# Side-chain changes in a nanobody against dynactin subunit 6

The surface covered by this nanobody lay on dynactin subunit 6 from Helotiales. It combined part of the target's N-terminal segment with a series of short strands and loops, where hydrophobic side chains sat among polar groups and exposed backbone.

Target sequence: MSSSKRASMMPAAPKPPTFLASTLIIADQASLTGTHLITLGSNTVVHPRTKLNSTYASITIGNNCILSERSMIGLQSEATGNENEGVLIENGVVVEVGATVEALSIGEGCLIEINARIGKGAVLGKLCLGMECAG

Starting nanobody: QVQLVESGGGLVQPGGSLRLSCAASGRISEFDIINWVRQPPGKGLEWVSGIVWGNDISTYADSVEGRFTIIRDNDKKMVYLQMTSLKTEDTAVYYCARTGPRGELLDYEGQGTQVTVSS

This is the structural model for those sequences.
């Protein structure tokens, strides 16, 4: 669906513009980097050494999520497509220790297992368990 | 398709107050952000404030923090920008615009609403 108007809606951002819920818990050792939007919802917990990297695309994380130690969220390299390739993690998702998420979306209630790698373009449906989810 | 229509602009004196309205139509995701942006005379667009549709998470540009308040009313599909302590630097056409759930910037179709702050 194309728009009737080309727009640069947001000015160039010096640091990632962030929308952070007041009930969010972020460990001191967690890292938010990049220039694209990062949104973190209510009651979400971000553990030490978690990295949210918005260098190549935005990151939206919903409510009641757990991002475990050393997990990495966001594109880790330049995307090749011209579509919206931001990462959406819906409510109630758990990303276990050391997992990497570069997906387009992770559905509500999914569990991303320890050291799992969910690559670019993936779309996982809700209530998935393990390293593989059906939508 | 979401459409956003701005209203409520006008002429005010420095120090005055004004409330802008943004009427939304169509389906809006709980992860969407509704933003106010403005274009001062002869200048480019400047982001002012945004609010997440599904909750009250809001953020402001440094230049307006403490003076402007963004408010949502999901039942009426409205977003407001309550402006106080207005300065001549706030003179601009104000637009509302949507950022989608994956951060996709979406075009706006409104004409904007003019705010003029002048002695």

All structures and outcomes here were computed rather than measured, so every effect on binding should be read as a prediction. Residues are numbered sequentially along each chain, without an antibody numbering scheme.

At the start, binder residues Ile33, Val52, Ile57 and Thr59 gathered around target Phe19. Binder Phe31 and Pro101 met target Thr60 and Leu88, while the far end of CDR3, the third binding loop, reached target Met9 and Met10. Each variant was made from, and compared with, the best design up to that point, called the template.

## G50L and V52M

Changing both Gly50 and Val52, at the start of CDR2, decreased predicted affinity sharply. Binder Val52 had rested against target Phe19, which Gly50 only grazed, and the variant had no reliable placement on the target. The larger side chains may have crowded the aromatic ring, though neither change was tested alone.

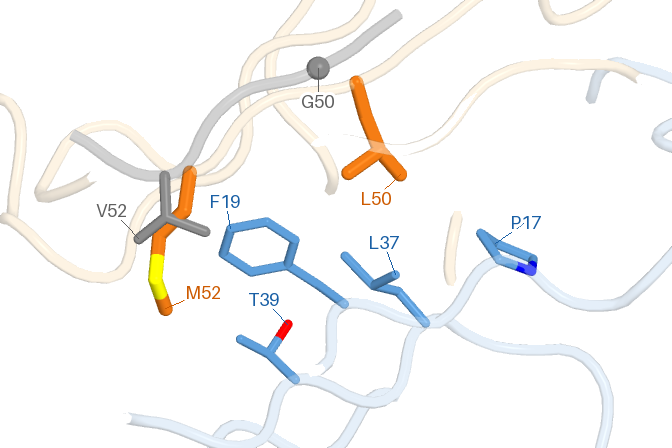
G50L and V52M near target Pro17, Phe19, Leu37 and Thr39, with old side chains gray, new ones orange and target residues blue. Throughout, dashed lines are the polar contacts of just the one model drawn; the discussion ignores those that don't recur across predictions.

## P101F

P101F, in CDR3, caused a large decrease in predicted affinity. The proline had lain against target Leu88 and hydrogen-bonded through its backbone to target Thr60. No dependable complex emerged with phenylalanine, which might have been too bulky or freed a backbone that proline had held in shape.

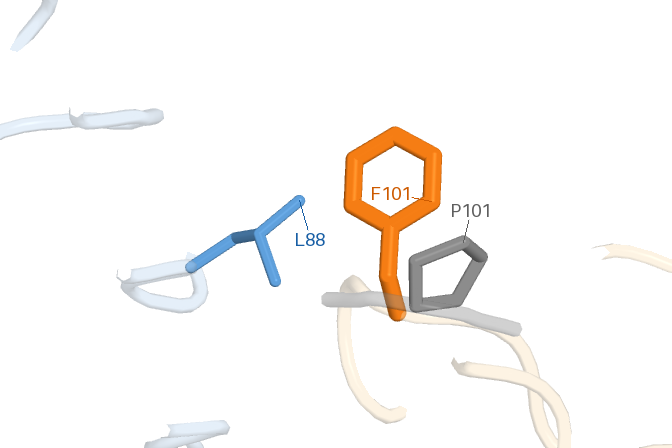
P101F overlaid on the template's pose, beside target Leu88.

## R102S

Predicted affinity fell steeply with R102S. This CDR3 arginine had contacted target Gly86 and Leu104 and formed hydrogen bonds with target Ser58, Leu104 and Ser105. Serine perhaps offered too little packing surface, but the variant's position was too uncertain to confirm this.

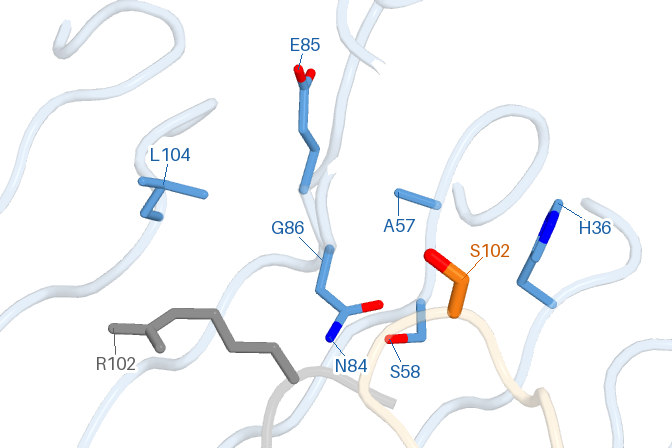
R102S on the template's pose, near target Ser58, Gly86 and Leu104.

## D107Y

With D107Y, late in CDR3, predicted affinity decreased. Aspartate had lightly touched target Arg6, whereas tyrosine brushed target Ser4 and Lys5. Binder Arg102 also lost its hydrogen bond to the backbone of target Leu104. Removing a negative charge beside a basic stretch plausibly contributed.

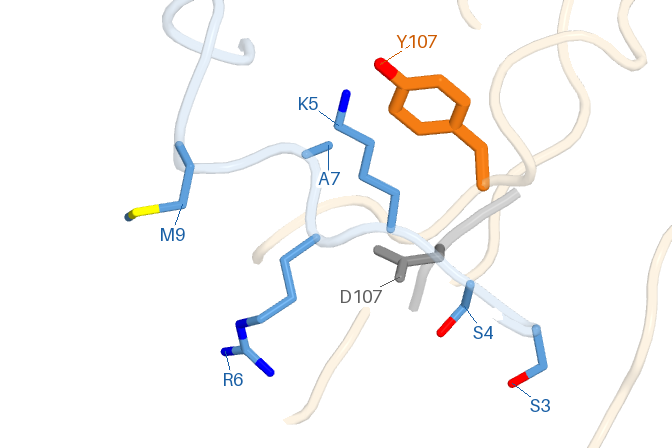
D107Y alongside target Ser4, Lys5 and Arg6.

## G50F and N55R

The pair G50F and N55R lowered predicted affinity greatly. Binder Gly50 had made only glancing contact with target Phe19, as had Asn55, in CDR2, with target Asn63. The variant gave no trustworthy binding geometry. Light contact need not mean spare room, and either large replacement could have interfered.

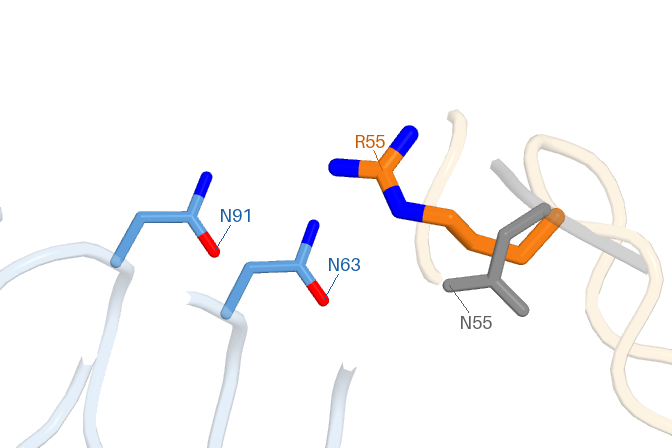
N55R superimposed on the template's pose, near target Asn63 and Asn91.

## S58L and E104Q

A decrease in predicted affinity followed S58L, at the end of CDR2, combined with E104Q in CDR3. Binder Ser58 had lacked a consistent partner, and leucine only skimmed target Phe19. Neither glutamate nor glutamine at binder position 104 held a steady contact, so the contacts did not explain the loss.

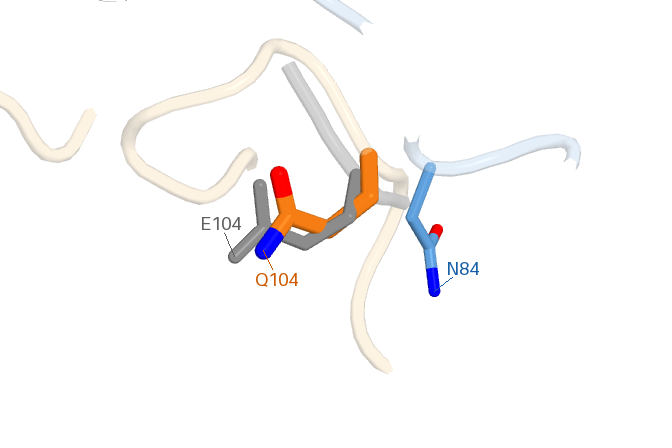
E104Q near target Asn84.

## V52R and E104F

Together, V52R and E104F decreased predicted affinity by a wide margin. Binder Val52 had leaned on target Phe19, while Glu104 had no regular partner. The new contacts could not be assigned with confidence. Placing a charge in the hydrophobic cluster was a plausible cost, although the added phenylalanine may also have mattered.

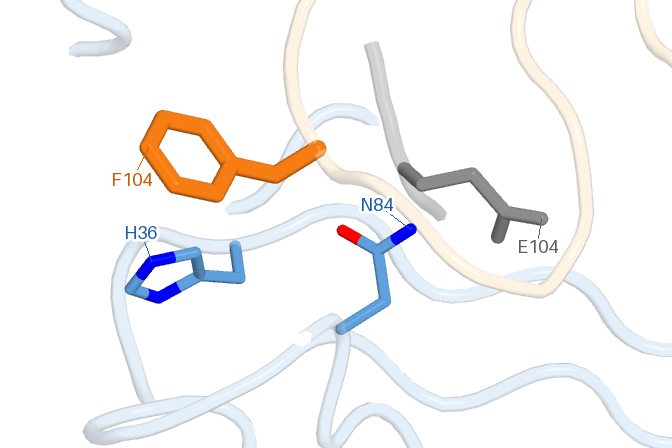
E104F on the template's pose, with target His36 and Asn84.

## F31W and I57F

Predicted affinity dropped heavily with F31W in CDR1 and I57F in CDR2. Binder Phe31 had fitted against target Thr60, Leu88, Glu90 and Asn91, and Ile57 had covered target Phe19, Leu20 and Ala21. The variant found no convincing pose. Both replacements were hydrophobic, suggesting that size or shape mattered at one site or both.

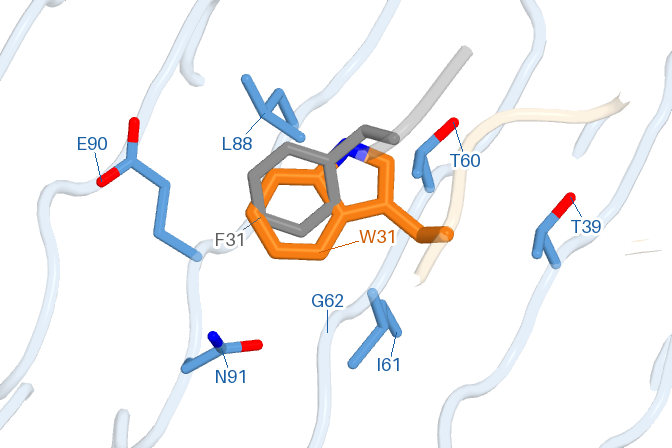
F31W among target Thr60, Leu88, Glu90 and Asn91.

## E104T and D107L

Combining E104T with D107L produced a large decrease in predicted affinity. Of the binder's two acidic residues, only Asp107 had touched the target consistently, and just lightly, at Arg6. The variant could not be placed reliably. Those sparse contacts explained little, though CDR3 may have lost some attraction to the target's basic N-terminus.

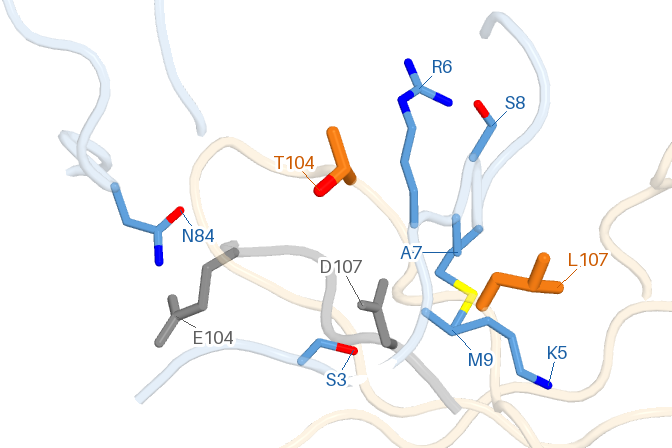
E104T and D107L on the template's pose, near target Lys5, Arg6 and Asn84.

## Y108F

Y108F, at the end of CDR3, decreased predicted affinity. Tyrosine had rested on target Met9, and with phenylalanine the binding geometry became uncertain. Since the ring remained, the hydroxyl seemed useful, although no hydrogen bond to the target accounted for its effect.

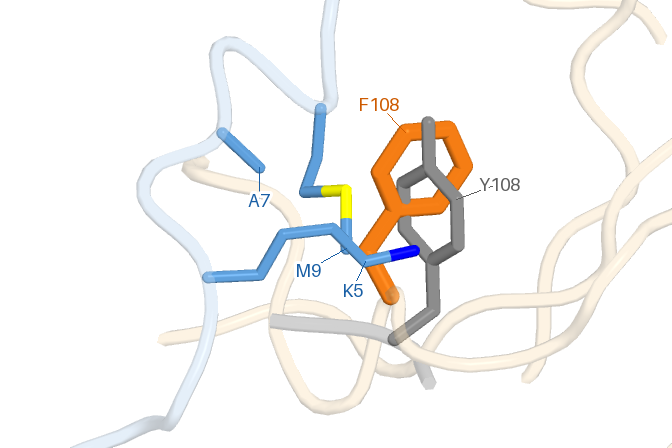
Y108F overlaid on the template's pose, beside target Lys5, Ala7 and Met9.

## R102T and E104D

When R102T and E104D were introduced together, predicted affinity decreased sharply. Binder Arg102 had reached target Gly86, Leu104 and Ser105, whereas binder Glu104 had no lasting contact. No clear pose resulted. Shortening both side chains around the flexible Gly103 may have left this version of CDR3 poorly anchored.

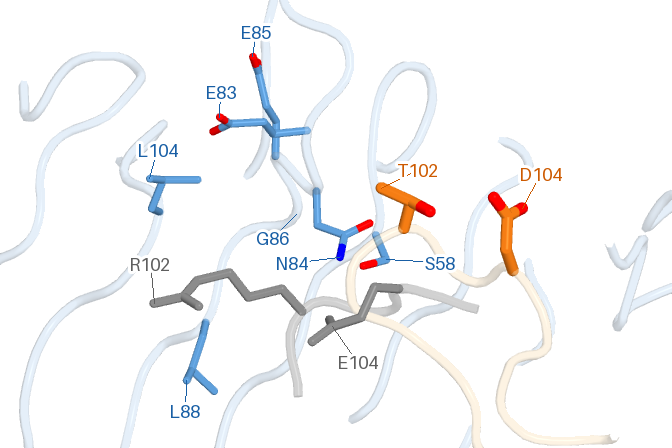
R102T and E104D on the template's pose, near target Ser58, Gly86 and Leu104.

## G50Q

On its own, G50Q brought a steep decrease in predicted affinity. Glycine had sat at the edge of target Phe19, and the glutamine variant had no well-defined placement. Aliphatic, aromatic and polar replacements here had all accompanied large losses, consistent with a shortage of space. The starting design remained the template.

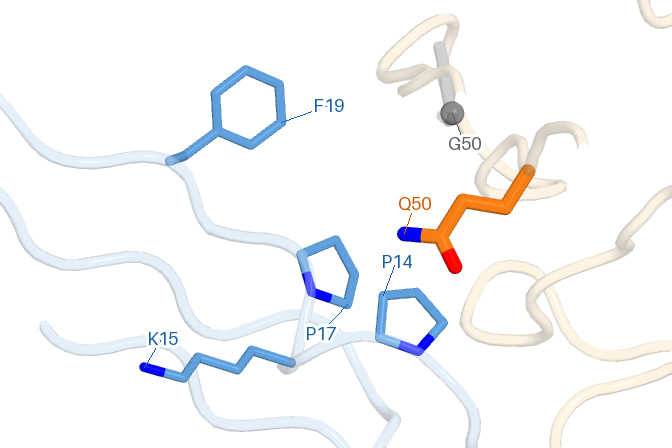
G50Q near target Pro14, Lys15, Pro17 and Phe19.

## N55D and E104Q

The pair N55D and E104Q increased predicted affinity. Where binder Asn55 had grazed target Asn63, aspartate hydrogen-bonded to target Ser42, whose hydroxyl suited a carboxylate partner. Binder position 104 still lacked steady contact. Elsewhere, binder Thr59 gained packing against target Pro17, and binder Leu106 against target Ala13 and Pro14.

The new hydrogen bond offered a reasonable explanation, but neither change was isolated. Both were carried forward in the new template.

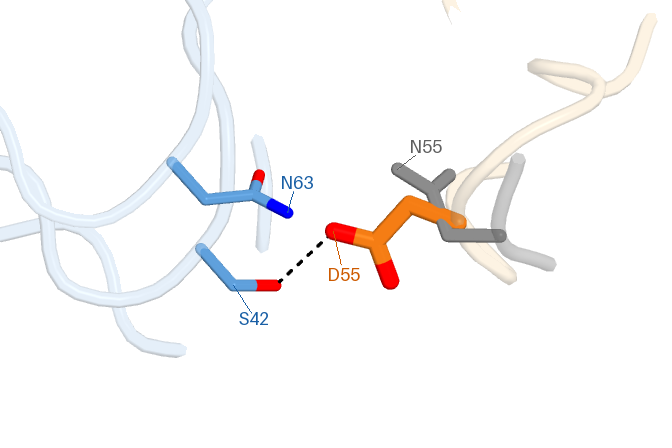
N55D with target Ser42 and Asn63.

## E30I and F31L

Predicted affinity decreased greatly with the CDR1 changes E30I and F31L. Binder Glu30 had hydrogen-bonded to target Asn91, and Phe31 had spread across target Thr60, Gly62, Leu88, Glu90 and Asn91. The variant lacked a reliable pose. Isoleucine could not supply that side-chain bond, nor leucine a broad flat face, and either loss may have counted.

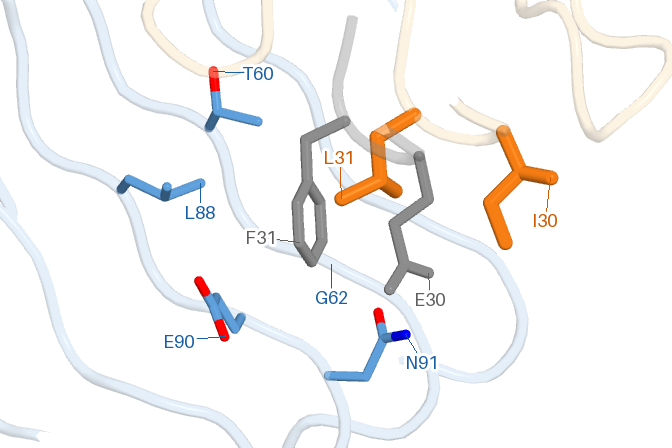
E30I and F31L facing target Thr60, Leu88, Glu90 and Asn91.

## G103T

G103T, in the middle of CDR3, raised predicted affinity. Glycine's backbone hydrogen bond to target Ser58 gave way to light threonine contacts with target Leu37, Ser58 and Asn84, and binder Arg102 also lost its bond to that serine. Binder Trp47 moved from target Pro14 and Pro16 to Met10 and Pro11, while binder Asp55 gained a bond to the backbone of target Ser42.

The local contacts alone did not explain the gain. Threonine may have restricted the loop in a way that improved the wider fit. This variant became the template.

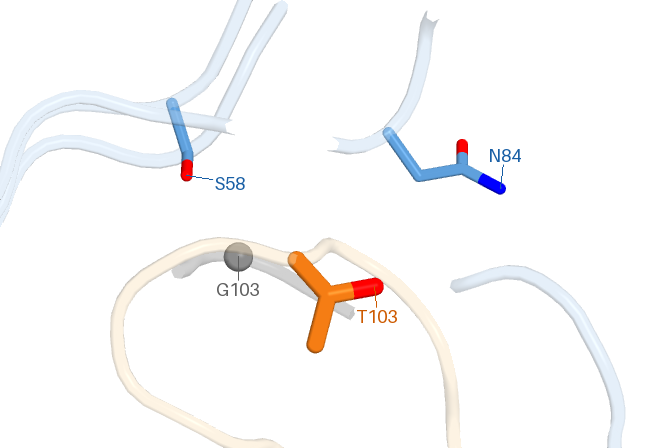
G103T beside target Ser58 and Asn84.

## T103L

With T103L at the same position, predicted affinity decreased. In place of threonine's light contacts, leucine lay against target Glu85 and paired with its backbone. Binder Arg102 shifted its packing from target Gly86 and Leu88 to Glu85, and binder Gln104 lost a backbone bond that it had made to target Met10 in the template. The local gain apparently came at the neighbors' expense, and Thr103 was kept.

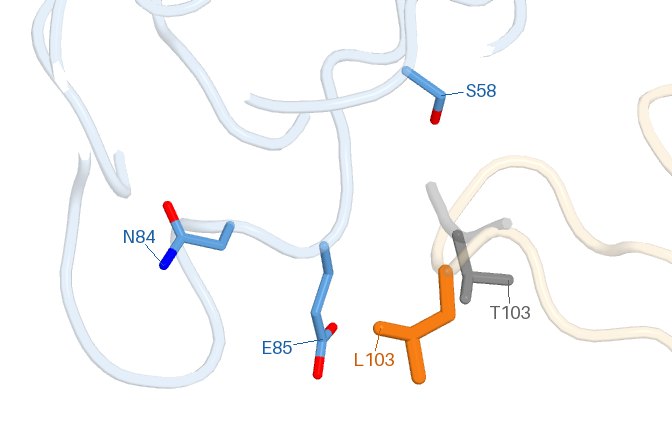
T103L near target Ser58, Asn84 and Glu85.

## R102T and Q104D

When R102T and Q104D were introduced together, predicted affinity increased. Binder Thr102 kept arginine's backbone bond to target Gly86 and its packing on target Gly86 and Leu104, but not Leu88. Binder Asp104, like glutamine, lay against target His36 and Leu37. It hydrogen-bonded to the histidine instead of the leucine's backbone, and its own backbone partner moved from target Met10 to Met9.

Further along, the backbone pairing also slid by one residue: binder Leu106 moved from target Ser8 to Ala7, and binder Tyr108 from target Arg6 to Lys5. Binder Asp107 gained a salt bridge with target Arg6, while binder Glu109 lost contact with target Lys5.

Both changes were kept. The same Thr102 and Asp104 had sharply decreased predicted affinity in the starting design, so their value evidently depended on binder Asp55, Thr103 or both.

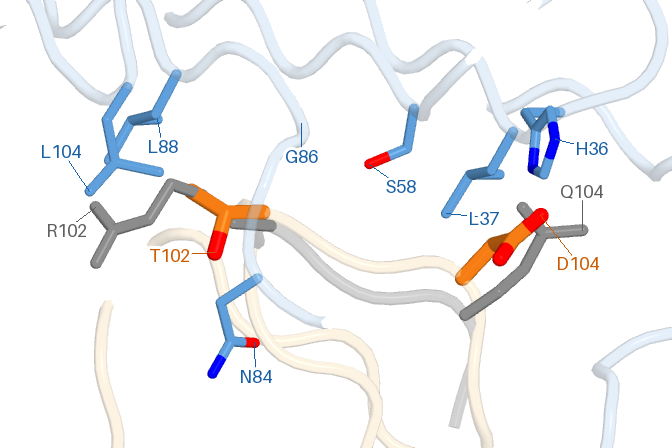
R102T and Q104D among target His36, Leu37, Gly86 and Leu104.

## The resulting design

This last variant was the best overall. It differed from the start by N55D, R102T, G103T and E104D, with a large increase in predicted affinity and a confidently modeled interface.

Final nanobody: QVQLVESGGGLVQPGGSLRLSCAASGRISEFDIINWVRQPPGKGLEWVSGIVWGDDISTYADSVEGRFTIIRDNDKKMVYLQMTSLKTEDTAVYYCARTGPTTDLLDYEGQGTQVTVSS

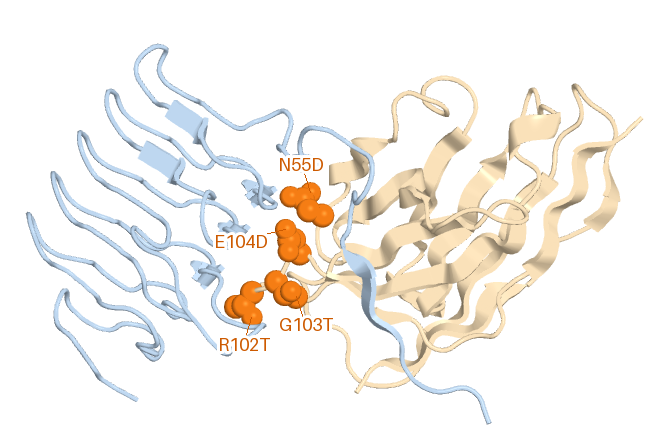
The final complex, with the target pale blue, the binder pale orange and side chains differing from the start as orange spheres.

## What this target wants from a binder

The predictions favored compact side chains around target Phe19, supplied by binder Ile33, Val52, Ile57 and Thr59, with glycine at position 50. Around target Thr60 and Leu88, they favored keeping binder Phe31 and Pro101. Acidic binder residues Glu30 and Asp55 provided hydrogen bonds to target Asn91 and Ser42, respectively.

In CDR3, the preferred combination was Thr102, Thr103 and Asp104, with the aspartate facing target His36. The following stretch paired its backbone with the target's N-terminal segment and fared best with a negative charge at binder position 107, opposite target Arg6, and tyrosine at 108.

The predictions disfavored added bulk at binder positions 50 and 101, leucine at 103, and shortening Arg102 in the starting background. Larger residues at 31, 52 and 57 also fared poorly, though they were only tested alongside other changes.